# Designing an antibody Fv against an LprI-like domain

This site asks a binder to solve two chemical problems at once. Its glutamates and aspartate are costly to bury without polar partners, while its aromatic and aliphatic side chains offer greasy surface to cover. The target is a lysozyme inhibitor LprI-like N-terminal domain-containing protein from Pseudovibrio axinellae.

Target sequence: MKSFQKLFFCFSLILIHSAISATAQTPTKQEIEVIAKCVENRGGGYPAMACYGEVTEECIGEAYQNSKMVYCAVQEYMIWDQRLNAAYQKIMKVAKPQVKTSLKSAQKSWIKFRDETCSANAMVFEGGTLASLIMADCLSEQTAVRSLQLEQFITEADLFD

Starting Fv: VH: EVQLVESGGGLVQPGGSLRLSCAASGFTSLRFAFHWVRQAPGKGLEWVAYIDIRKGDTSYADSVKGRFTISADTSKNTAYLQMNSLRAEDTAVYYCARTFSFGKKQIAHLYWGQGTLVTVSS VL: DIQMTQSPSSLSASVGDRVTITCRASQSISIFLAWYQQKPGKAPKLLIYSASSLQSGVPSRFSGSRSGTDFTLTISSLQPEDFATYYCQQLGSTNWTFGQGTKVEIK

In silico complex, binder last:
């Protein structure tokens, strides 16, 4: 296992572990395709933020139980996390050394920003299952924004490679 | 620190128009929808309109449908309520409110402004 | 639309009394219910969110509970500043609905 890949996955997994508390989940192939097609149809970037929430909303459907809503938010978070990791690895393969160094530093700062922002949002609900829902959804939204930023950056990095 | 500030209220004649603004600060998520709620003098609270700033989806109370339009400018963190064809029964204090929205469900993480008075009088 | 049936519409009580106000939702709204206090000429003040969670700065004499679609606001020992109108609100949908309110009056 390569140290850089392990470290990056560890950061992502640590935050998921904090939000969910126990059970490992995996997004379905169908759910992954919902996000992928939505982002493609909107051309990436900021317009593709309309895709945030699509898996969560379909998964919840008519359910009112907090545990189901948390499960659904985690499903979508994992999809955006997979997209973020893929974009990051693609940049690390092709970017110039100075760009790699700056982006690695930016990613560390972003992870800290995400964690602190989402913890603050969850604290309004004093812990418990609703706090878990707020945490999971916050992680999903922040990771969606970052994923789309890095995917946009890949387009720009290709121009200068 | 979350803050909502309404503006644009005032005195207007029946059939007139008025535009309310709600300036928001301290919100960090696209999941915070905007709502307008009104309260006529001596009456209870009545929901007026909703906008999802992520998708732009809107919904209106039957009493205002076709006359009122809610909108948002995400770059300014501001929602608007355009009120046309105003009637005397539209006289109320208008509150801006925000809540964490999850699909169609609204988490009771609710913030209210101080309200702005609209008076529709001959 | 989800209808909220709030009762009673008014009540008279003395300082120190235990006061109970109820709301019933026309369908399941899970925990997505809020309670407000409103005094004349003031904006509504959030007391309870998520059916039973006490808002920051609200005295511990206020509590909320849920049993299915029935929700209860309790004031364990009424204080002079608690004479006000109380509203419940469902947040289980985009189209919010409020109970009609309960006016709590002295004696």
């Amino acid at each position: 296992m390569k140290s850089f890949q392990k470290l990056f996955f560890c950061f992502s997994l640590i935050l998921i572990h904090s939000a969910i508390s126990a059970t490992a989940q995996t997004p379905t192939k169908q759910e992954i395709e919902v996000i992928a097609k939505c982002v493609e149809n909107r051309g990436g970037g900021y317009p593709a933020m309309a895709c945030y929430g699509e898996v969560t909303e379909e998964c919840i459907g008519e359910a009112y139980q907090n545990s189901k809503m948390v499960y659904c938010a985690v499903q979508e978070y994992m999809i955006w996390d997979q997209r973020l990791n893929a974009a990051y690895q693609k940049i690390m393969k092709v970017a110039k050394p100075q760009v790699k160094t700056s982006l690695k530093s930016a990613q560390k700062s972003w992870i800290k920003f995400r964690d602190e922002t989402c913890s603050a949002n969850a604290m309004v609900f004093e812990g418990g299952t609703l706090a878990s829902l707020i945490m999971a959804d916050c992680l999903s939204e922040q990771t969606a924004v970052r994923s789309l930023q890095l995917e946009q950056f890949i387009t720009e990095a290709d121009l200068f490679d | 620190e979350v803050q909502l500030v309404e503006s644009g209220g005032g005195l207007v004649q029946p059939g007139g128009s008025l535009r309310l603004s709600c300036a928001a600060s301290g919100f960090t998520s696209l999941r915070f929808a905007f709502h307008w709620v009104r309260q006529a003098p001596g009456k209870g609270l009545e929901w007026v309109a909703y906008i999802d700033i992520r998708k732009g989806d809107t919904s209106y109370a039957d009493s205002v449908k076709g006359r009122f339009t809610i909108s948002a400018d995400t770059s300014k963190n501001t929602a608007y309520l355009q009120m046309n064809s105003l009637r005397a029964e539209d006289t109320a204090v208008y509150y801006c409110a925000r809540t964490f929205s999850f699909g169609k469900k609204q988490i009771a993480h609710l913030y209210w402004g101080q309200g702005t008075l609209v008076t529709v009088s001959s | 639309d989800i209808q909220m049936t709030q009762s009673p519409s008014s009540l008279s009580a003395s300082v120190g009394d235990r006061v109970t106000i109820t709301c019933r939702a026309s369908q399941s709204i899970s925990i997505f219910l809020a309670w407000y206090q409103q005094k004349p000429g003031k904006a509504p003040k959030l007391l309870i969110y998520s059916a039973s969670s006490l808002q920051s700065g609200v005295p511990s004499r206020f509590s909320g509970s849920r049993s299915g679609t029935d929700f209860t606001l309790t004031i364990s020992s009424l204080q002079p500043e608690d004479f006000a109108t109380y509203y419940c609100q469902q947040l289980g949908s985009t189209n919010w609905t409020f109970g009609q309110g309960t006016k709590v009056e002295i004696k």

Every structure and outcome here is computed, with no lab measurement behind it. Numbering runs sequentially along each chain, without an antibody scheme. Binder residues carry VH or VL, and unprefixed residues belong to the target. Each candidate is built on and compared with the reference, the best design so far.

## VH R31T / VL S28Y

The predicted affinity conferred by VH R31T / VL S28Y trails that of the reference. VH Arg31, in CDR-H1, forms a salt bridge with Asp137, hydrogen-bonds to Tyr52 and rests against both. Threonine lacks that reach and charge, a likely cause, although VL Ser28, which has no stable contact, changes too. The candidate cannot be placed reliably on the target.

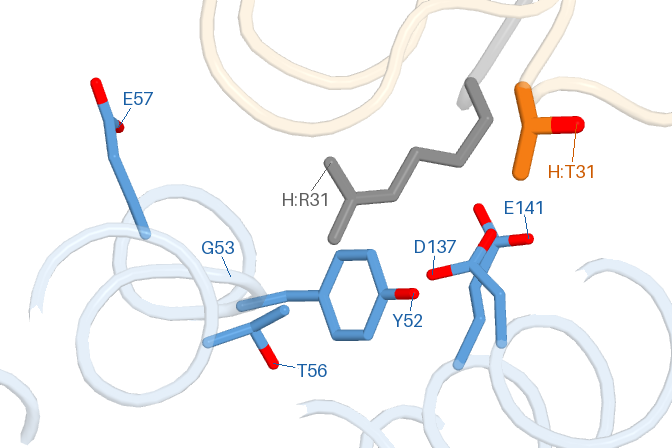
VH R31T near target Tyr52 and Asp137, with the old side chain gray, the new one orange and target residues blue. Each close-up shows one of several predicted models, with close polar atoms joined by dashes; the discussion ignores those that don't recur across predictions.

## VH K105Y

Judged against the reference, VH K105Y confers no real change in predicted binding. In CDR-H3, the lysine's hydrogen bond to the Ala63 backbone gives way to ring packing against Tyr64, and VH Lys104 gains a salt bridge with Glu62. The exchange appears even, and the reference stands.

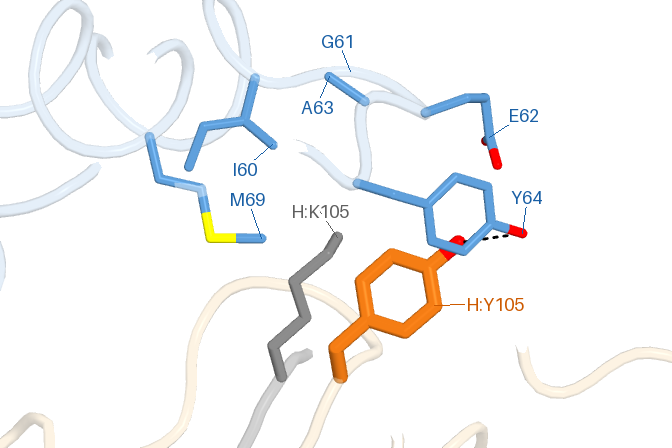
VH K105Y beside target Glu62, Ala63 and Tyr64.

## VH R31Y / VL S30D

With VH R31Y / VL S30D, binding drops sharply, per the model. No dependable pose emerges. Tyrosine cannot replace the arginine's charge pairing with Asp137, and aspartate brings negative charge to an acidic target where VL Ser30 lay against Tyr64. Either could contribute.

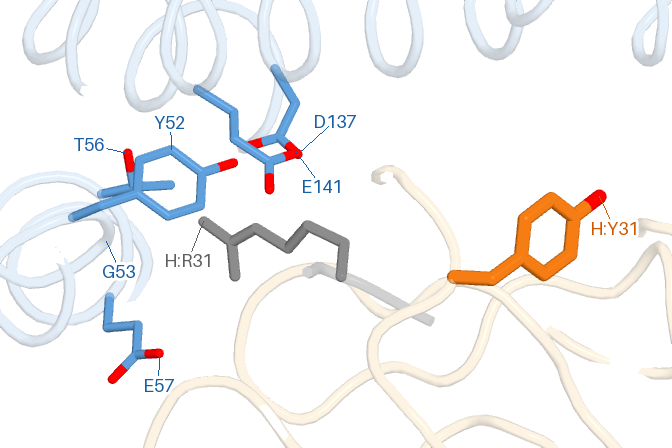
VH R31Y, laid onto the earlier design's pose, near target Tyr52 and Asp137.

## VH G103L / VL Y49M

VH G103L / VL Y49M is flagged for a predicted affinity loss. VH Gly103 only grazes Glu57, and framework residue VL Tyr49 only grazes Phe125, so these contacts explain little and the new pose is uncertain. Leucine may crowd or restrict CDR-H3, or the lost ring may matter.

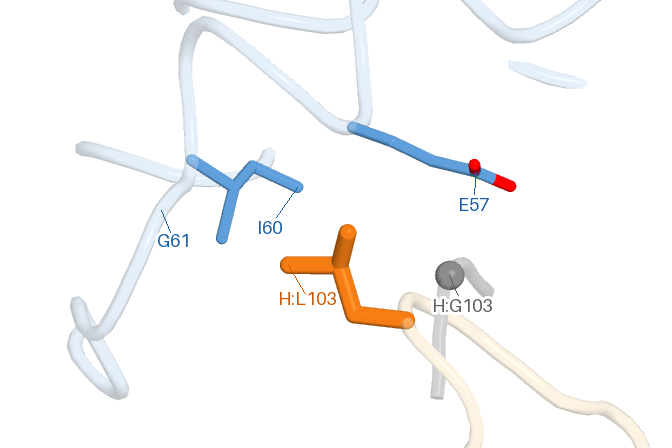
VH G103L near target Glu57 and Ile60.

## VH S29E / VH H109N

The computed result for VH S29E / VH H109N is weaker binding. VH Ser29 hydrogen-bonds to Glu141, which a glutamate would probably repel. Asparagine also removes the VH His109 ring that leans on Phe125. Without a trustworthy pose, the two effects stay entangled.

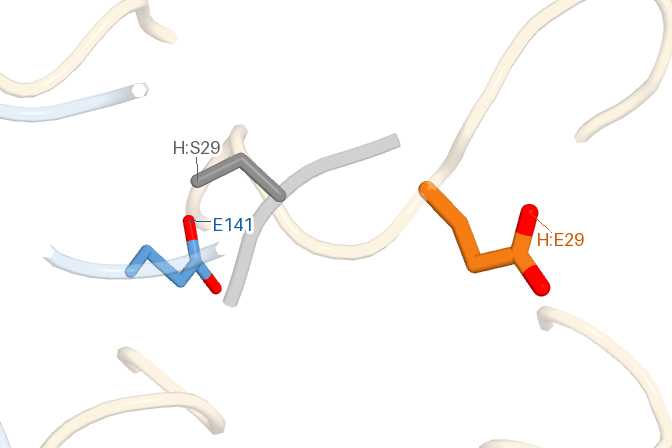
VH S29E, laid onto the earlier design's pose, near target Glu141.

## VH R31K / VH K105M

The expected affinity with VH R31K / VH K105M falls below the reference's. The pose is again unresolved. Lysine keeps the charge at VH 31 but lacks the flat guanidinium group suited to engaging Tyr52 and Asp137 together. Methionine cannot supply the hydrogen bond from VH Lys105 to Ala63, but tyrosine gave that up harmlessly, so suspicion leans toward VH 31.

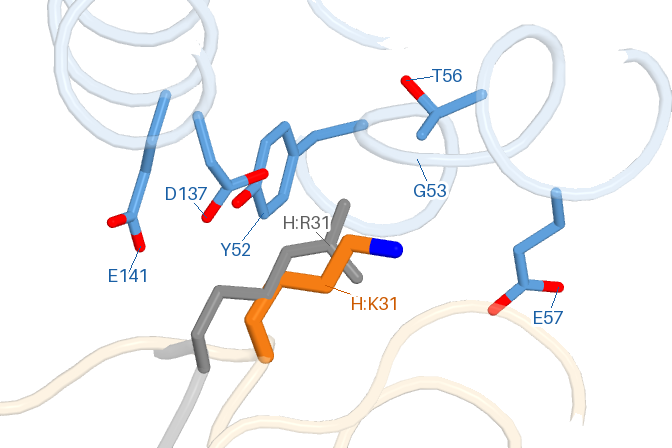
VH R31K near target Tyr52 and Asp137.

## VL F32Y

Against the reference, VL F32Y leaves modelled binding about the same. The CDR-L1 phenylalanine merely brushes Tyr64, whereas tyrosine packs against it and hydrogen-bonds to its backbone. The new bond may only repay the cost of stripping water from the hydroxyl. The substitution is not kept.

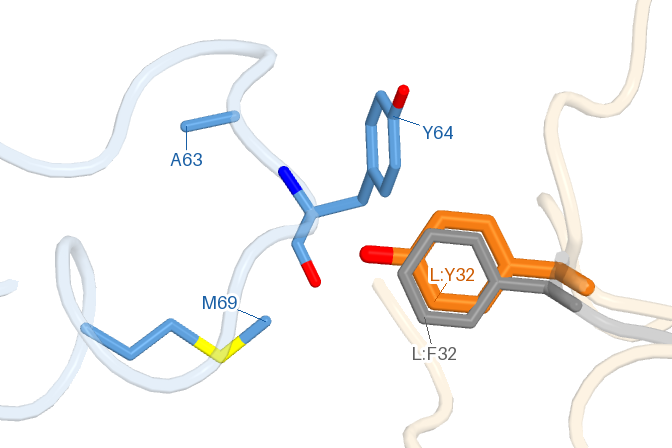
VL F32Y beside target Tyr64, with the old binder laid onto the new pose.

## VH F102N / VL I29P

With VH F102N / VL I29P, predicted binding drops. VH Phe102 nestles among Thr56, Ile60, Met69, Leu133 and Asp137, a largely nonpolar patch that a small, polar asparagine should fill poorly. VL Ile29 has no lasting contact, though proline could distort CDR-L1. No reliable pose is available to distinguish these explanations.

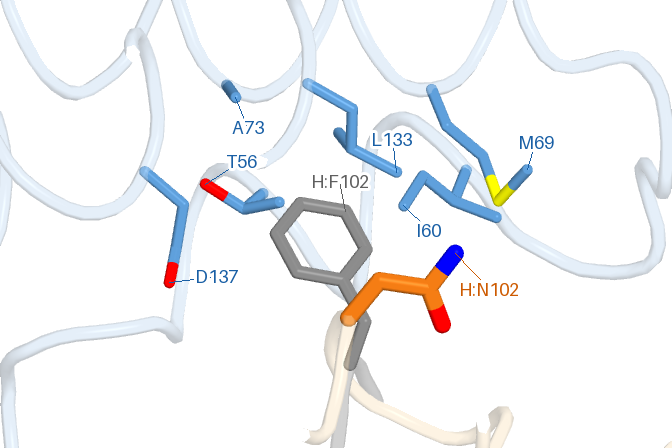
VH F102N, laid onto the earlier design's pose, among target Ile60, Met69 and Leu133.

## VH H109P / VL S30Y

VH H109P / VL S30Y registers as probably neutral for predicted affinity. Proline takes over the histidine's packing on Phe125, and tyrosine the serine's on Tyr64. VH Phe27 also reaches Asn121, and VH Arg54 reaches Gly53. Both positions seem to allow some variety, but the reference is unchanged.

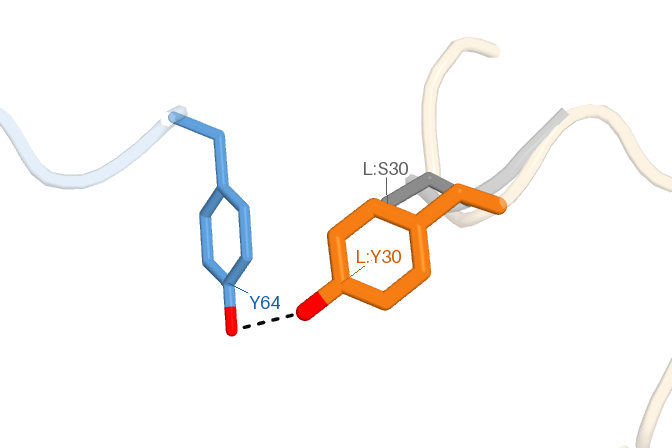
VL S30Y beside target Tyr64, with the old binder laid onto the new pose.

## VL Y49F

Computed binding for VL Y49F is essentially unaltered. Removing the hydroxyl ends a faint contact with Phe125, which apparently contributes little in this setting. The reference keeps its tyrosine.

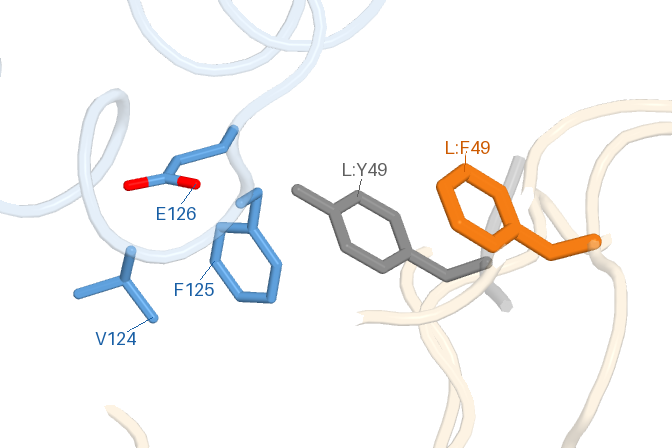
VL Y49F near target Val124 and Phe125.

## VH F100Y

The predicted affinity conferred by VH F100Y exceeds that of the reference. The CDR-H3 phenylalanine lies against Ile134 and Asp137. Tyrosine retains the Ile134 packing and hydrogen-bonds to Asp137, plausibly giving the carboxylate a better neighbor than a bare ring. This candidate becomes the reference.

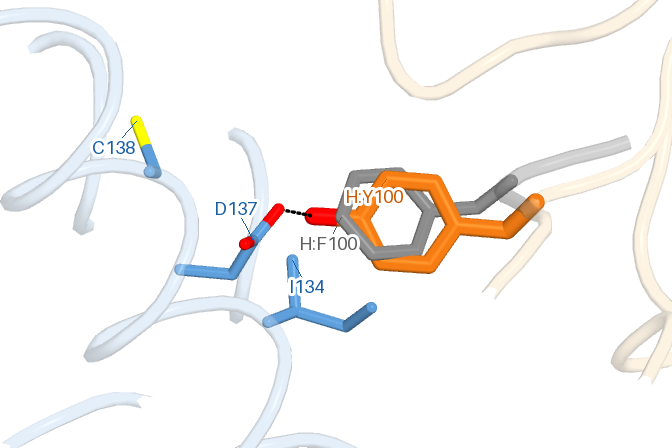
VH F100Y beside target Ile134 and Asp137.

## VH Y100E

Judged against the new reference, VH Y100E greatly diminishes predicted binding. The model finds no convincing pose. Glutamate removes the ring that covers Ile134 and would put a negative charge by Asp137, probably spoiling both the packing and the polar match.

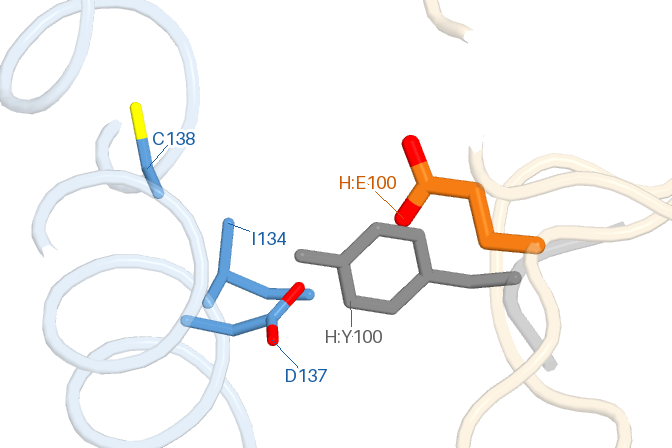
VH Y100E near target Ile134 and Asp137.

## VH S29E / VH Y111L

With VH S29E / VH Y111L, binding falls in the model. VH Glu29 sits close to the like-charged Glu141, replacing the serine's hydrogen bond, and the pose shifts. VH Arg31 leaves Tyr52 and Glu57 and pairs with Glu141. Repulsion would fit both candidates carrying this glutamate, though here leucine also loses the light touch of VH Tyr111 on Val124.

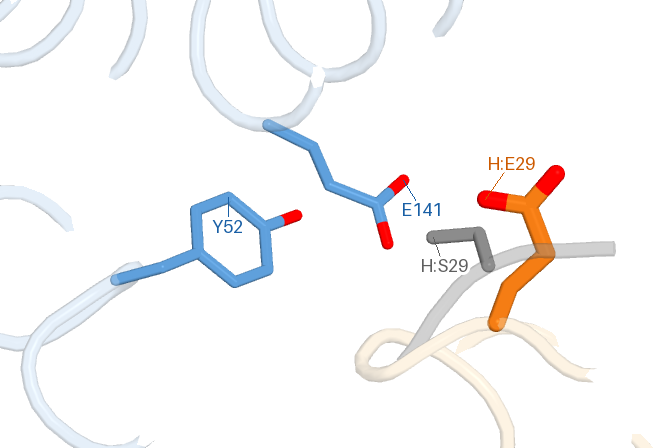
VH S29E near target Glu141 and Tyr52.

## VH S29T / VH I107F

VH S29T / VH I107F comes out as likely neutral for modelled affinity. Threonine preserves the hydrogen bond to Glu141, and phenylalanine extends the isoleucine's Leu130 packing to Met69. VH Phe27 and VH Arg54 gain contacts, but the VH Tyr100 bond to Asp137 goes, as does the packing of VH Phe102 on Thr56 and VL Tyr49 on Leu130. These changes may cancel, and neither substitution is kept.

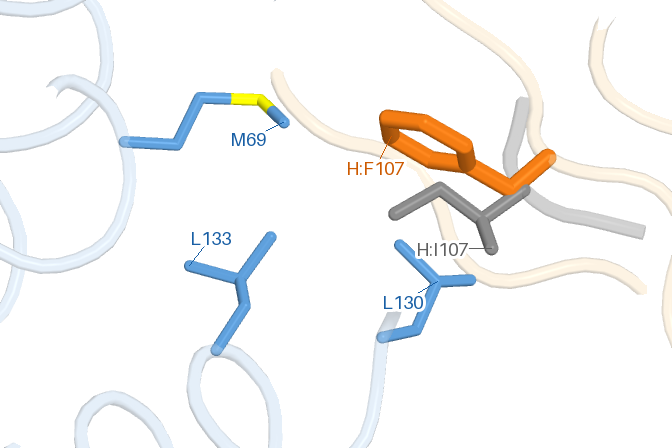
VH I107F beside target Met69 and Leu130.

## VH Y100W

The computation gives weaker binding for VH Y100W. Tryptophan spreads across Leu133, Ile134 and Asp137 but loses the hydrogen bond to Asp137. Broader contact does not compensate, suggesting that this spot prefers a smaller ring with a polar tip.

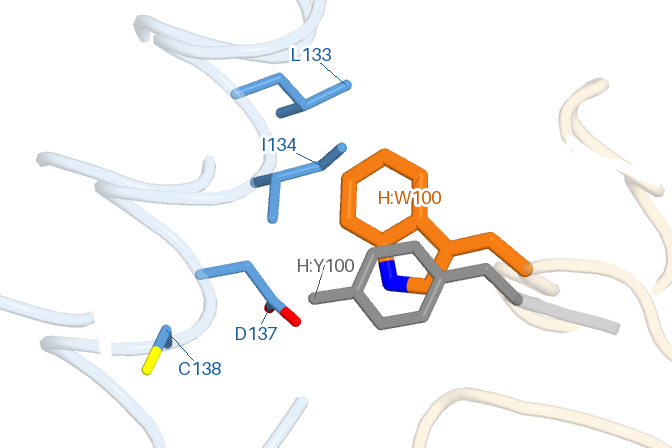
VH Y100W against target Leu133, Ile134 and Asp137.

## VH A108P / VL Q55L

The expected affinity with VH A108P / VL Q55L surpasses the reference's. Proline just reaches Phe125, where alanine had no stable contact, while the CDR-L2 leucine gives up the glutamine's marginal contact with Val124. VH Arg54 gains packing on Gly53 and VH Lys105 on Met69. However, VH Arg54 loses its bond to the Ala50 backbone, VH Tyr100 its bond to Asp137, and VH Phe102 its contact with Thr56.

These contacts do not clearly explain the gain. Proline may stiffen CDR-H3 in a useful shape, but neither substitution is tested alone. Both pass into the new reference.

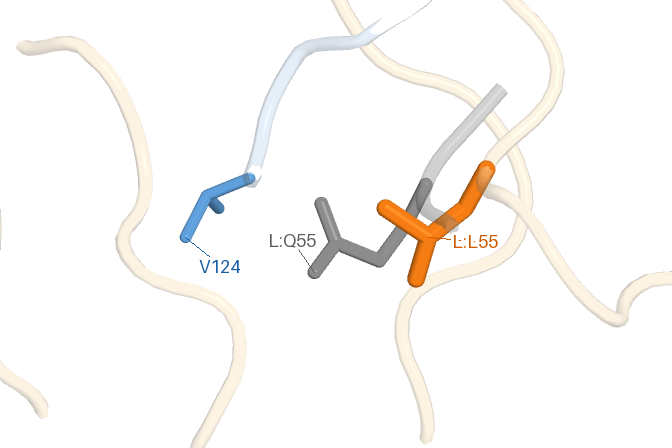
VL Q55L near target Val124.

## VH K105Y / VH I107T

Judged against the reference, VH K105Y / VH I107T improves predicted binding. Tyrosine drops the lysine's bond to the Ala63 backbone, keeps its packing on Tyr64 and Met69, and adds Leu130. Threonine holds on to Leu130 but releases the isoleucine's contact with Phe125. VL Tyr49 now hydrogen-bonds to the Phe125 and Gly128 backbones and packs against Gly128, while VH Phe102 loses Met69.

The smaller threonine may make room for both tyrosines. Since VH K105Y alone is neutral on the starting design, the gain could come from threonine, the pairing or the changed background. Both substitutions are kept.

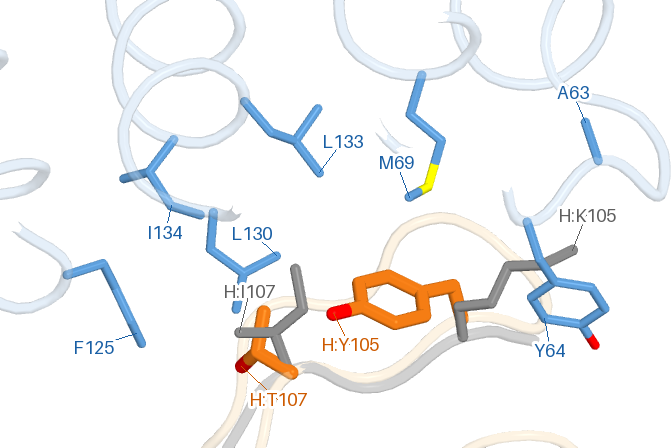
VH K105Y / VH I107T among target Tyr64, Met69, Phe125 and Leu130.

## The resulting design

The best design carries VH F100Y/K105Y/I107T/A108P and VL Q55L. Its modelled interface is confident, and its predicted binding is far better than the starting Fv's.

Final Fv: VH: EVQLVESGGGLVQPGGSLRLSCAASGFTSLRFAFHWVRQAPGKGLEWVAYIDIRKGDTSYADSVKGRFTISADTSKNTAYLQMNSLRAEDTAVYYCARTYSFGKYQTPHLYWGQGTLVTVSS VL: DIQMTQSPSSLSASVGDRVTITCRASQSISIFLAWYQQKPGKAPKLLIYSASSLLSGVPSRFSGSRSGTDFTLTISSLQPEDFATYYCQQLGSTNWTFGQGTKVEIK

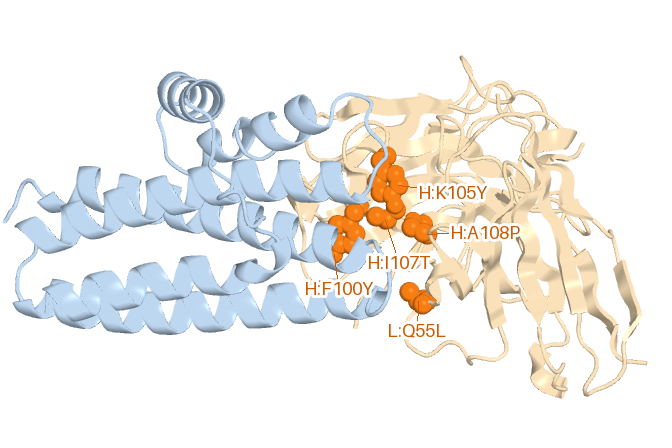
The final complex, with the target pale blue, the binder pale orange and side chains that differ from the start as orange spheres.

## What this target wants from a binder

Along the acidic stretch, the predictions favor positive charges and hydrogen-bond donors. VH Arg31 engages Tyr52, Glu57 and Asp137, and every candidate replacing it fares worse, though always with a second substitution. VH Arg54, VH Lys55 and VH Lys104 supply further salt bridges among Glu54, Glu57 and Glu62. A small hydroxyl side chain at VH 29 suits Glu141.

Over the nonpolar surface, the predictions favor well-fitted rings: VH Tyr100 on Ile134, VH Phe102 on Leu133 and Ile134, and VH Tyr105 across Tyr64, Met69 and Leu130. Tyrosine is the best residue tried at VH 100, although its bond to Asp137 does not persist in the final model. VH Thr107 is favored alongside VH Tyr105, with VL Tyr49 bonding to the nearby target backbone. VH Pro108 is favored together with VL Leu55, which ends up against Val124.

The predictions disfavor glutamate facing Asp137 or Glu141 and tryptophan at VH 100. Less firmly, they argue against a small polar residue at VH 102 or bulk at VH 103. Extra contacts alone do not reliably improve predicted binding.